The target is a putative phage head-tail adaptor from Peptostreptococcaceae.

Target sequence: MKFNKNNGEELNSGLLYFGSKKTKRDDKRQVTGNEFLPLGRLKYKVKSFKYEDFTSYFGIETRVDIKVKTYRAKNIEKSLLIKIDNDYFDIIHIDHDMSGMYMYLYLQKRSGLDD

Starting antibody Fv, with VH and VL each numbered sequentially: VH: QVQLVQSGAEVKKPGASVKVSCKGSGYTFTRHFMHWVRQAPGQRLEWIGEIAPGGGLTKYNQKFKGRVTLTVDISASTAYMELSSLRSEDTAVYYCARLNGERRYDPLDIWGQGTLVTVSS VL: DVVMTQSPLSLPVTPGEPASISCRSSQSVVTIFGRNNLNWYLQKPGQSPQLLIYGASNRASGVPDRFSGSGSGTDFTLKISRVEAEDVGVYYCMQSLQLPLTFGQGTKVEIK

Here is the predicted structure of the unmutated complex.
Amino acid sequence: MKFNKNNGEELNSGLLYFGSKKTKRDDKRQVTGNEFLPLGRLKYKVKSFKYEDFTSYFGIETRVDIKVKTYRAKNIEKSLLIKIDNDYFDIIHIDHDMSGMYMYLYLQKRSGLDD
Amino acid sequence: QVQLVQSGAEVKKPGASVKVSCKGSGYTFTRHFMHWVRQAPGQRLEWIGEIAPGGGLTKYNQKFKGRVTLTVDISASTAYMELSSLRSEDTAVYYCARLNGERRYDPLDIWGQGTLVTVSS
Amino acid sequence: DVVMTQSPLSLPVTPGEPASISCRSSQSVVTIFGRNNLNWYLQKPGQSPQLLIYGASNRASGVPDRFSGSGSGTDFTLKISRVEAEDVGVYYCMQSLQLPLTFGQGTKVEIK
Repeated sequence: MKFNKNNGEELNSGLLYFGSKKTKRDDKRQVTGNEFLPLGRLKYKVKSFKYEDFTSYFGIETRVDIKVKTYRAKNIEKSLLIKIDNDYFDIIHIDHDMSGMYMYLYLQKRSGLDD
Repeated sequence: QVQLVQSGAEVKKPGASVKVSCKGSGYTFTRHFMHWVRQAPGQRLEWIGEIAPGGGLTKYNQKFKGRVTLTVDISASTAYMELSSLRSEDTAVYYCARLNGERRYDPLDIWGQGTLVTVSS
Repeated sequence: DVVMTQSPLSLPVTPGEPASISCRSSQSVVTIFGRNNLNWYLQKPGQSPQLLIYGASNRASGVPDRFSGSGSGTDFTLKISRVEAEDVGVYYCMQSLQLPLTFGQGTKVEIK
């Protein structure tokens, strides 16, 4: 199903990357860290959320730093990372709106690519 | 050193198609998106689209809707731009440019030398 | 589309003198995190564009410190403290916050 982007909310906060984490190795196949493999970009809009939404979905111990609205994309799953500017985020939850045109990503900021 | 080398100049008739290549070297091709930009004589630079080599995903300037196709050949570290149904106003220099997603603010930091496409009857 | 407007469009300069180029956007090009998605390019005669400034104020690698960028939101300035002969060409601003990416009209800097 293809959505008509001209009929919805303008997603004007910028462009985010989605991608995977890959092990970086030197010429001798020794692990030297991790790197980000960008797979695509999406327009997004930052959305507010309430503390009660945290406790209802995630429990009190789960931190969500930012909620973003994007167009629905079938290639986005919770195993991918999100990059906004210079910051990396884990996807804690994905929710779809009733129209099927949009999705919401609940993101937790990472300190870096190494766990 | 990082370098983008484009294919040579093309002369086309209206209604034809053109495919411009852009070979990247000196960097990991799949870690950086490729952009295409054109400049008609005496005109400002105009963005055509972007492609993510790692995922194959594209975004296009709506102005070119249905006429432009961006592709990559990862094994050859080469990006391609195909523009169909050419018109005289498509006469321009076409550039590929690398989006450096590893640098702050994600600049278009390296540009190819440009490919002149001339559309004349 | 975000419209980028440069001023002046033609800038004849005497070598050794300063130059200043204005770029104005039709809407803010700042991310919600406060980062200006405003870039400056120089296209020397017969060459492809080369990056000078990214993020409004950060010089690209190898760019001399006589080039500086400033501004925020919708109003941006590129300054050359002492113009040299090698600085001739057309200067473009570009916004990278929204698609399509959009460029200013260009400012032709030439020696008078």

All structures and binding effects here are computed, not measured, and may be mistaken.

The first variant combines VH Phe33Val in CDR-H1 with VL Leu99Gln in CDR-L3, and is predicted to weaken binding greatly. VH Phe33 lies against target Tyr17, Pro38, Gly40 and Arg41, while VL Leu99 rests on target Leu15. The variant cannot be placed reliably on the target. Valine probably covers less of that patch and glutamine is a polar partner for a leucine, so either could be responsible. The start remains the working design.

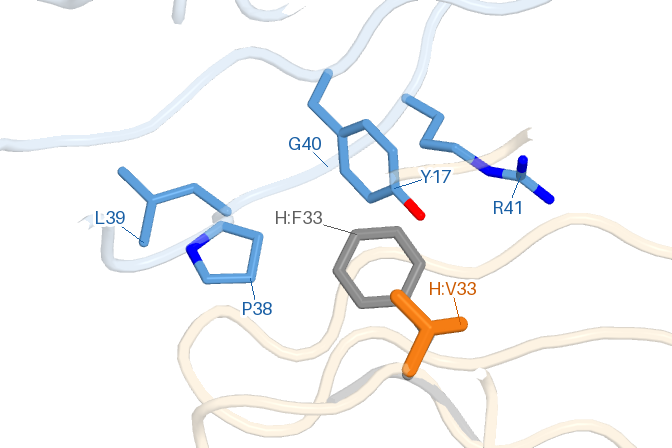
VH Phe33Val overlaid on the earlier pose, with the old side chain gray, the new one orange, and target Tyr17 and Pro38 to Arg41 blue. Each close-up shows one of several predicted models, with close polar atoms joined by dashes; the text goes by what most predictions agree on, which may be fewer bonds.

With VH Glu50Arg and VH Ala52Val, both in CDR-H2, the modelled interaction gets much weaker. VH Glu50 forms a salt bridge with target Arg41, and VH Ala52 grazes target Leu39 and Gly40. No dependable structure emerges, but the reversal would bring two positive charges together, and valine may crowd the target strand.

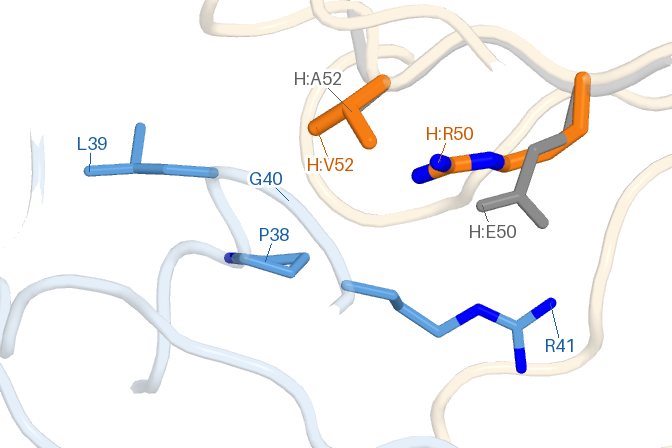
VH Glu50Arg and Ala52Val on the earlier pose, beside target Pro38 to Arg41.

Pairing VH Ala52Gln with VH Leu57Asp in the same loop is predicted to be damaging. VH Leu57 sits against target Phe18, an aromatic ring that should suit a charged aspartate poorly, and glutamine needs more room than alanine. Both explanations are tentative because the variant's binding mode is uncertain.

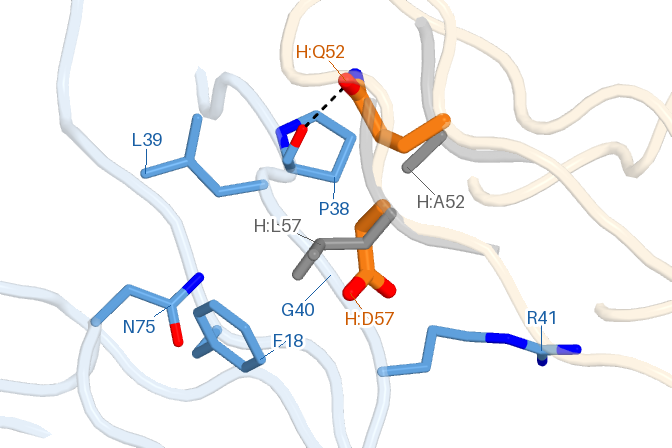
VH Leu57Asp and Ala52Gln with target Phe18, Pro38 to Arg41, and Asn75.

VH Arg31Asp in CDR-H1 and VH Asp106Ser in CDR-H3 are together predicted to weaken binding sharply. In the working design, VH Arg31 makes a salt bridge with target Glu35, and VH Asp106 hydrogen-bonds to target Tyr17. The new contacts are unresolved, though aspartate would be expected to repel the glutamate and serine may fall short of the tyrosine.

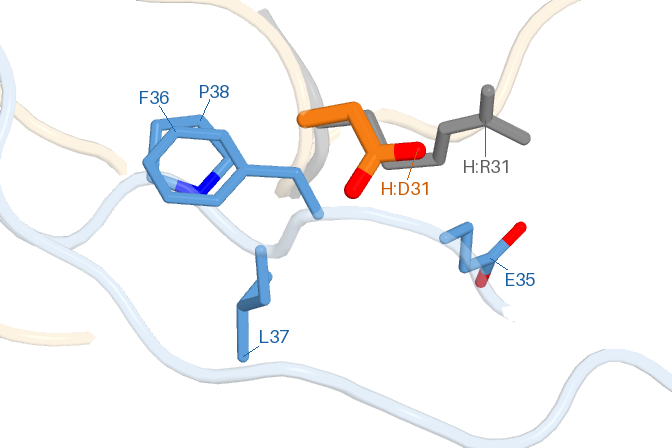
VH Arg31Asp on the earlier pose, near target Glu35 to Pro38.

In CDR-L1, the combination of VL Ile32Phe and VL Arg35Tyr is predicted to be advantageous. The phenylalanine keeps isoleucine's contact with target Val46 and adds a backbone-to-backbone hydrogen bond with target Ser13. The tyrosine gives up a salt bridge to target Asp85 but still lies against it. Elsewhere, VH Asp106 gains a salt bridge with target Arg41. The rings may seat the antibody a little differently, though their contributions cannot be separated. Both changes enter the working design.

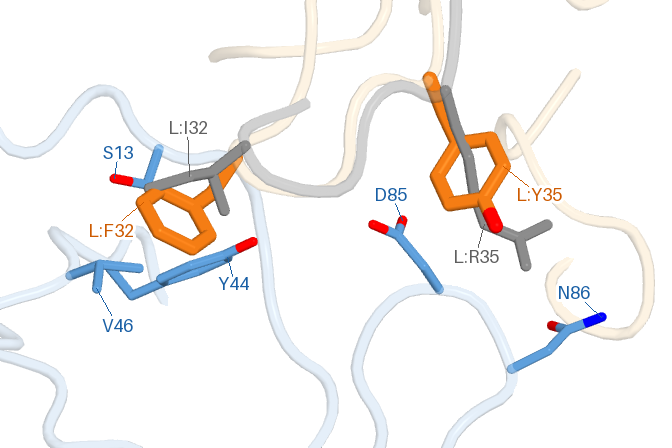
VL Ile32Phe and Arg35Tyr with target Ser13, Tyr44, Val46, Asp85 and Asn86.

The next variant carries VH Thr30Trp in CDR-H1 and VL Thr31Leu in CDR-L1, and its modelled interaction is far weaker. VH Thr30 only brushes target Leu37 and Pro38, whereas VL Thr31 hydrogen-bonds to target Asp85. Leucine has no hydroxyl for that bond, and tryptophan may be too bulky, but there is no trustworthy structure to check either idea against.

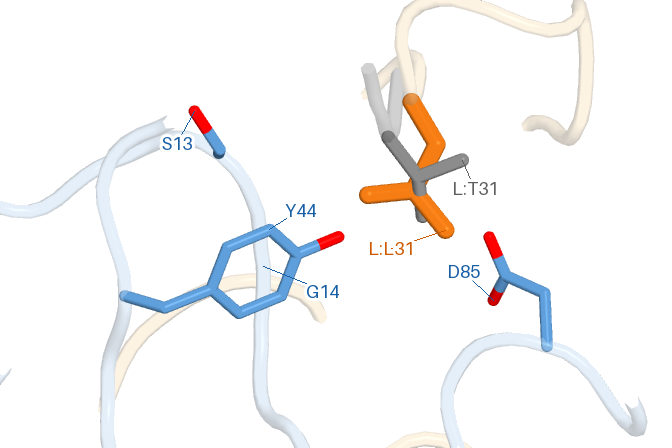
VL Thr31Leu on the earlier pose, with target Ser13, Gly14, Tyr44 and Asp85.

VH Glu50Tyr with VL Tyr35Gln is predicted to be severely damaging. A neutral tyrosine cannot reproduce the salt bridge from VH Glu50 to target Arg41, and glutamine removes the ring resting on target Asp85. The variant finds no convincing placement, and either loss could contribute.

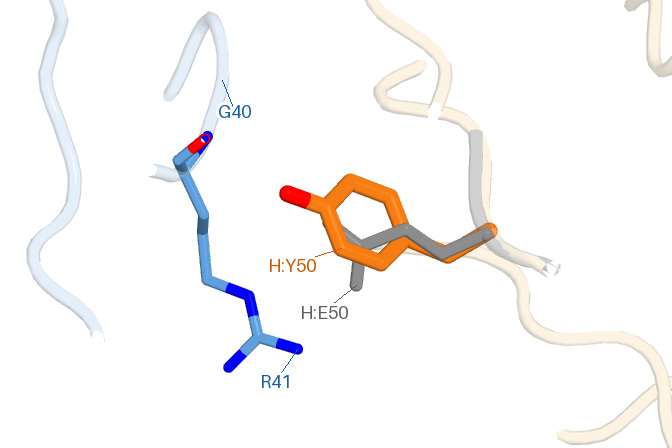
VH Glu50Tyr on the earlier pose, next to target Gly40 and Arg41.

On its own, VH Arg103Thr in CDR-H3 is predicted to strengthen binding. Both residues merely skim target Asn86, and the one contact gained is elsewhere, between VL Phe32 and target Ser13. The local contacts do not explain the improvement. The change is carried forward.

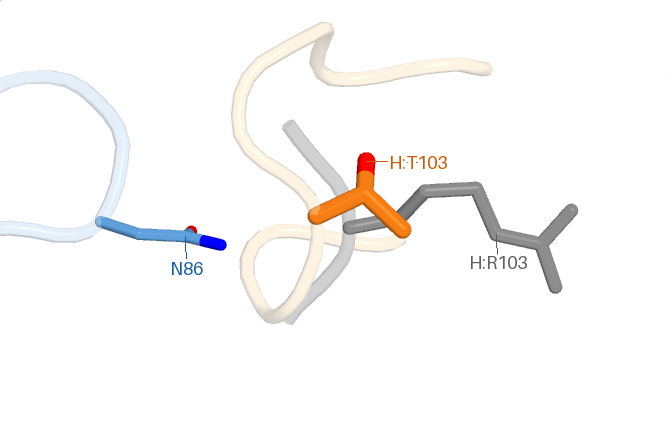
VH Arg103Thr beside target Asn86.

At the neighboring position, VH Glu102Ala makes the modelled interaction much weaker. Glutamate and alanine alike have only marginal contact with target Lys83 and Asn86, although VL Phe32 loses its packing against target Ser13. That seems too little for so large an effect. The glutamate may attract the lysine from a distance or help shape the loop, and it stays in the working design.

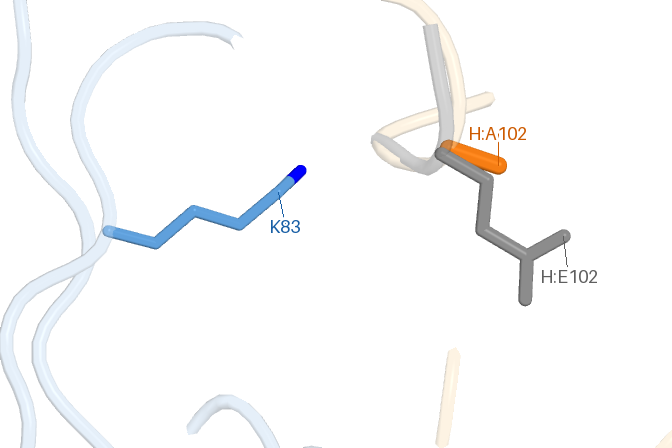
VH Glu102Ala beside target Lys83.

Combining VH Ala52Tyr with VL Thr31Ser is predicted to weaken binding greatly. In the current working design, VH Ala52 fits against target Leu39, while VL Thr31 lightly touches target Ser13 and Asp85. The variant's geometry is uncertain. Valine, glutamine and tyrosine at VH 52 have all accompanied predicted losses, which suggests limited room, but each came with a second change.

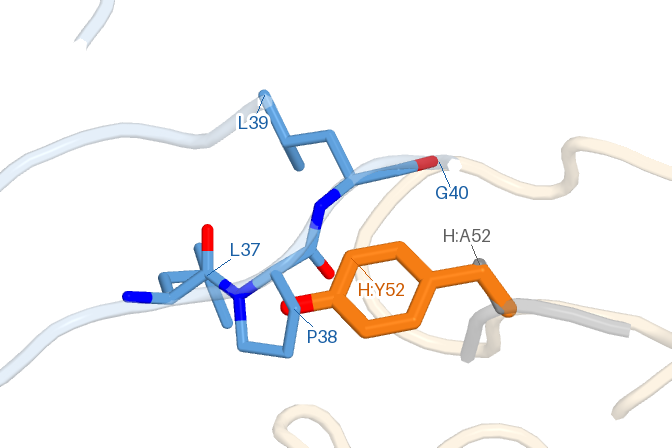
VH Ala52Tyr on the earlier pose, along target Leu37 to Gly40.

A variant with VH Gly55Tyr in CDR-H2 and VL Leu99Ile in CDR-L3 is predicted to be highly damaging. VH Gly55 just reaches target Leu39, and VL Leu99 contacts target Leu15. Glycine permits backbone shapes that tyrosine disfavors, and isoleucine branches closer to the backbone than leucine. Either difference might spoil the fit, but the complex is too uncertain to tell.

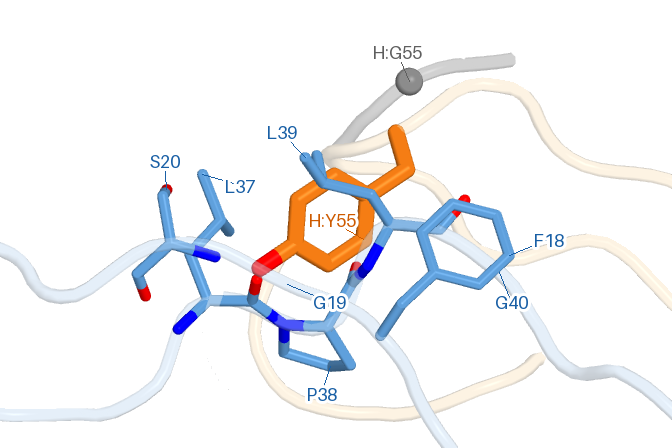
VH Gly55Tyr on the earlier pose, with target Phe18 to Ser20 and Leu37 to Gly40.

When VH Glu50Arg is joined by VH Asp106Asn, the modelled interaction gets far weaker. Both original acids form salt bridges with target Arg41, and VH Asp106 also hydrogen-bonds to target Tyr17. No reliable arrangement is found. Asparagine could still hydrogen-bond, but the target arginine would lose both negative partners and face a positive one, a likely reason for the decline.

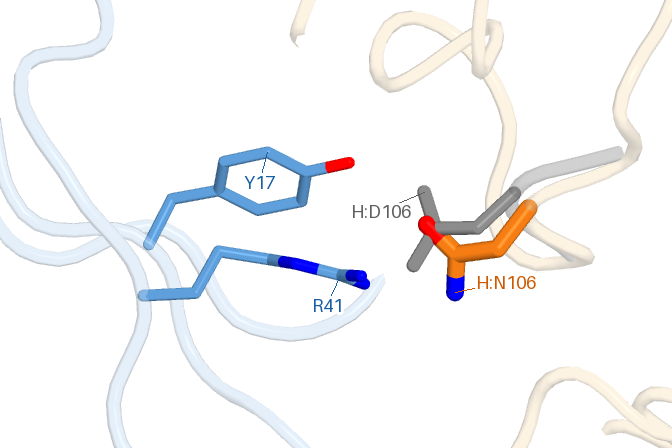
VH Asp106Asn on the earlier pose, with target Tyr17 and Arg41.

VH Arg104Gly, a single change in CDR-H3, is predicted to be advantageous. The arginine lies against target Asp85 and Asn86, whereas glycine hydrogen-bonds to that asparagine through its backbone. VH Thr103 gains a backbone hydrogen bond to the same residue, and VL Tyr35 now touches it too. Removing the long side chain probably lets the loop settle closer. The working design takes on the glycine.

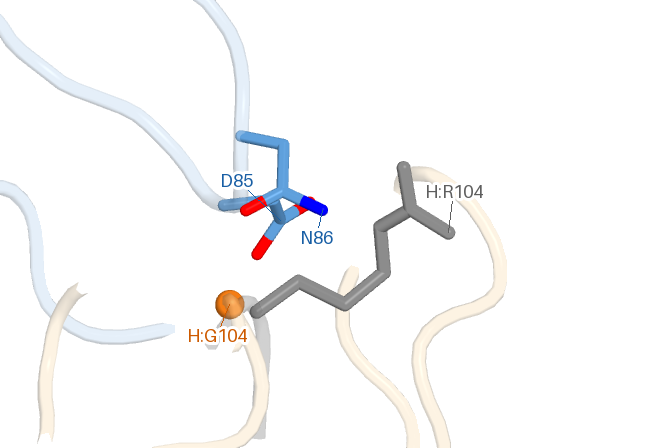
VH Arg104Gly with target Asp85 and Asn86.

VL Asn37Lys in CDR-L1 and VL Leu97Tyr in CDR-L3 are jointly predicted to strengthen binding. The asparagine has no consistent target contact, while the longer, positive lysine forms a salt bridge with target Asp85. The tyrosine keeps leucine's contact with target Gly14, extends to target Ser13 and hydrogen-bonds to the backbone of target Asn12. VH Phe33 also picks up target Leu39, and VL Phe33 picks up target Tyr44. These gains apparently outweigh the loss of the backbone bonds from VH Thr103 and Gly104 to target Asn86. Both changes are kept, with neither credited alone.

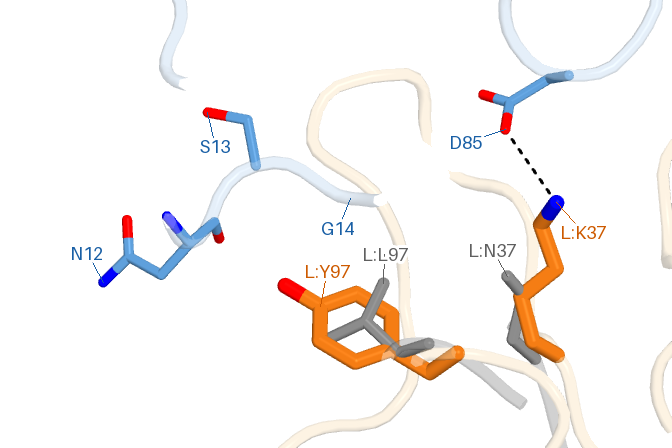
VL Leu97Tyr and Asn37Lys with target Asn12, Ser13, Gly14 and Asp85.

VH Gly54Ala in CDR-H2 is predicted to be tolerated, leaving binding about the same. Glycine grazes target Leu39, while alanine rests on target Leu37. The added methyl group seems to fit without a clear benefit, so the working design retains glycine.

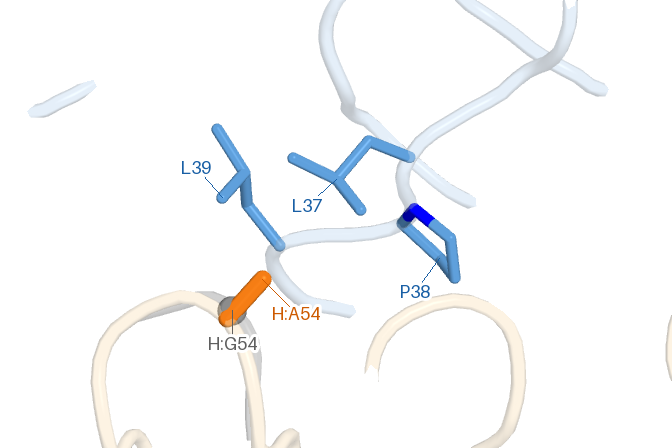
VH Gly54Ala with target Leu37, Pro38 and Leu39.

The best design overall carries VH Arg103Thr and Arg104Gly with VL Ile32Phe, Arg35Tyr, Asn37Lys and Leu97Tyr. It is predicted to bind much more strongly than the start, and its interface is modelled with confidence.

Final sequence: VH: QVQLVQSGAEVKKPGASVKVSCKGSGYTFTRHFMHWVRQAPGQRLEWIGEIAPGGGLTKYNQKFKGRVTLTVDISASTAYMELSSLRSEDTAVYYCARLNGETGYDPLDIWGQGTLVTVSS VL: DVVMTQSPLSLPVTPGEPASISCRSSQSVVTFFGYNKLNWYLQKPGQSPQLLIYGASNRASGVPDRFSGSGSGTDFTLKISRVEAEDVGVYYCMQSYQLPLTFGQGTKVEIK

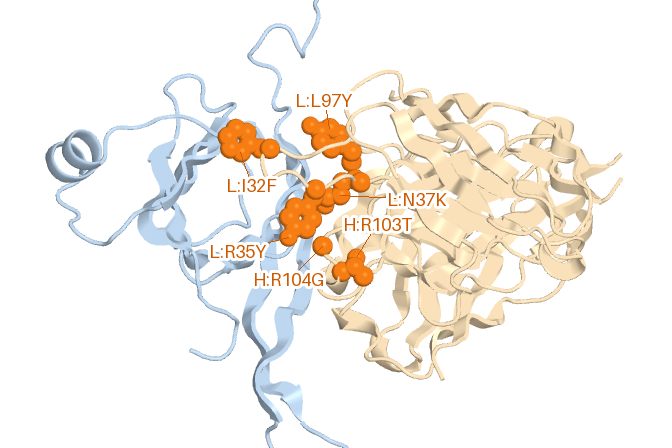
The whole final complex, with the target pale blue, the binder pale orange and the side chains that differ from the start as orange spheres.

Against this target, the predictions favor a binder that complements the exposed charges. Acids at VH 50 and 106 meet target Arg41, with the latter also bonding to target Tyr17. Arginine at VH 31 pairs with target Glu35, despite the like charge of target Lys24 nearby. Target Asp85 is served by lysine at VL 37, a threonine hydroxyl at VL 31 and tyrosine at VL 35.

Around these charges, the models favor aromatic and nonpolar packing. VH Phe33 covers target Tyr17 and Pro38 to Arg41, and VH Leu57 meets target Phe18. VL Phe32 and Phe33 together cover target Tyr44, Val46, Ile66 and Ile84, while VL Tyr97 lies along target Asn12 to Gly14. In CDR-H3, single changes support glutamate at VH 102, and threonine and glycine over arginine at VH 103 and 104.

The predictions argue against removing or reversing the paired VH charges, shrinking VH Phe33, adding bulk at VH 30, 52 or 55, and replacing VH Leu57, VL Thr31 or VL Leu99. Those cautions come from changes made in pairs, so the share belonging to each position remains uncertain.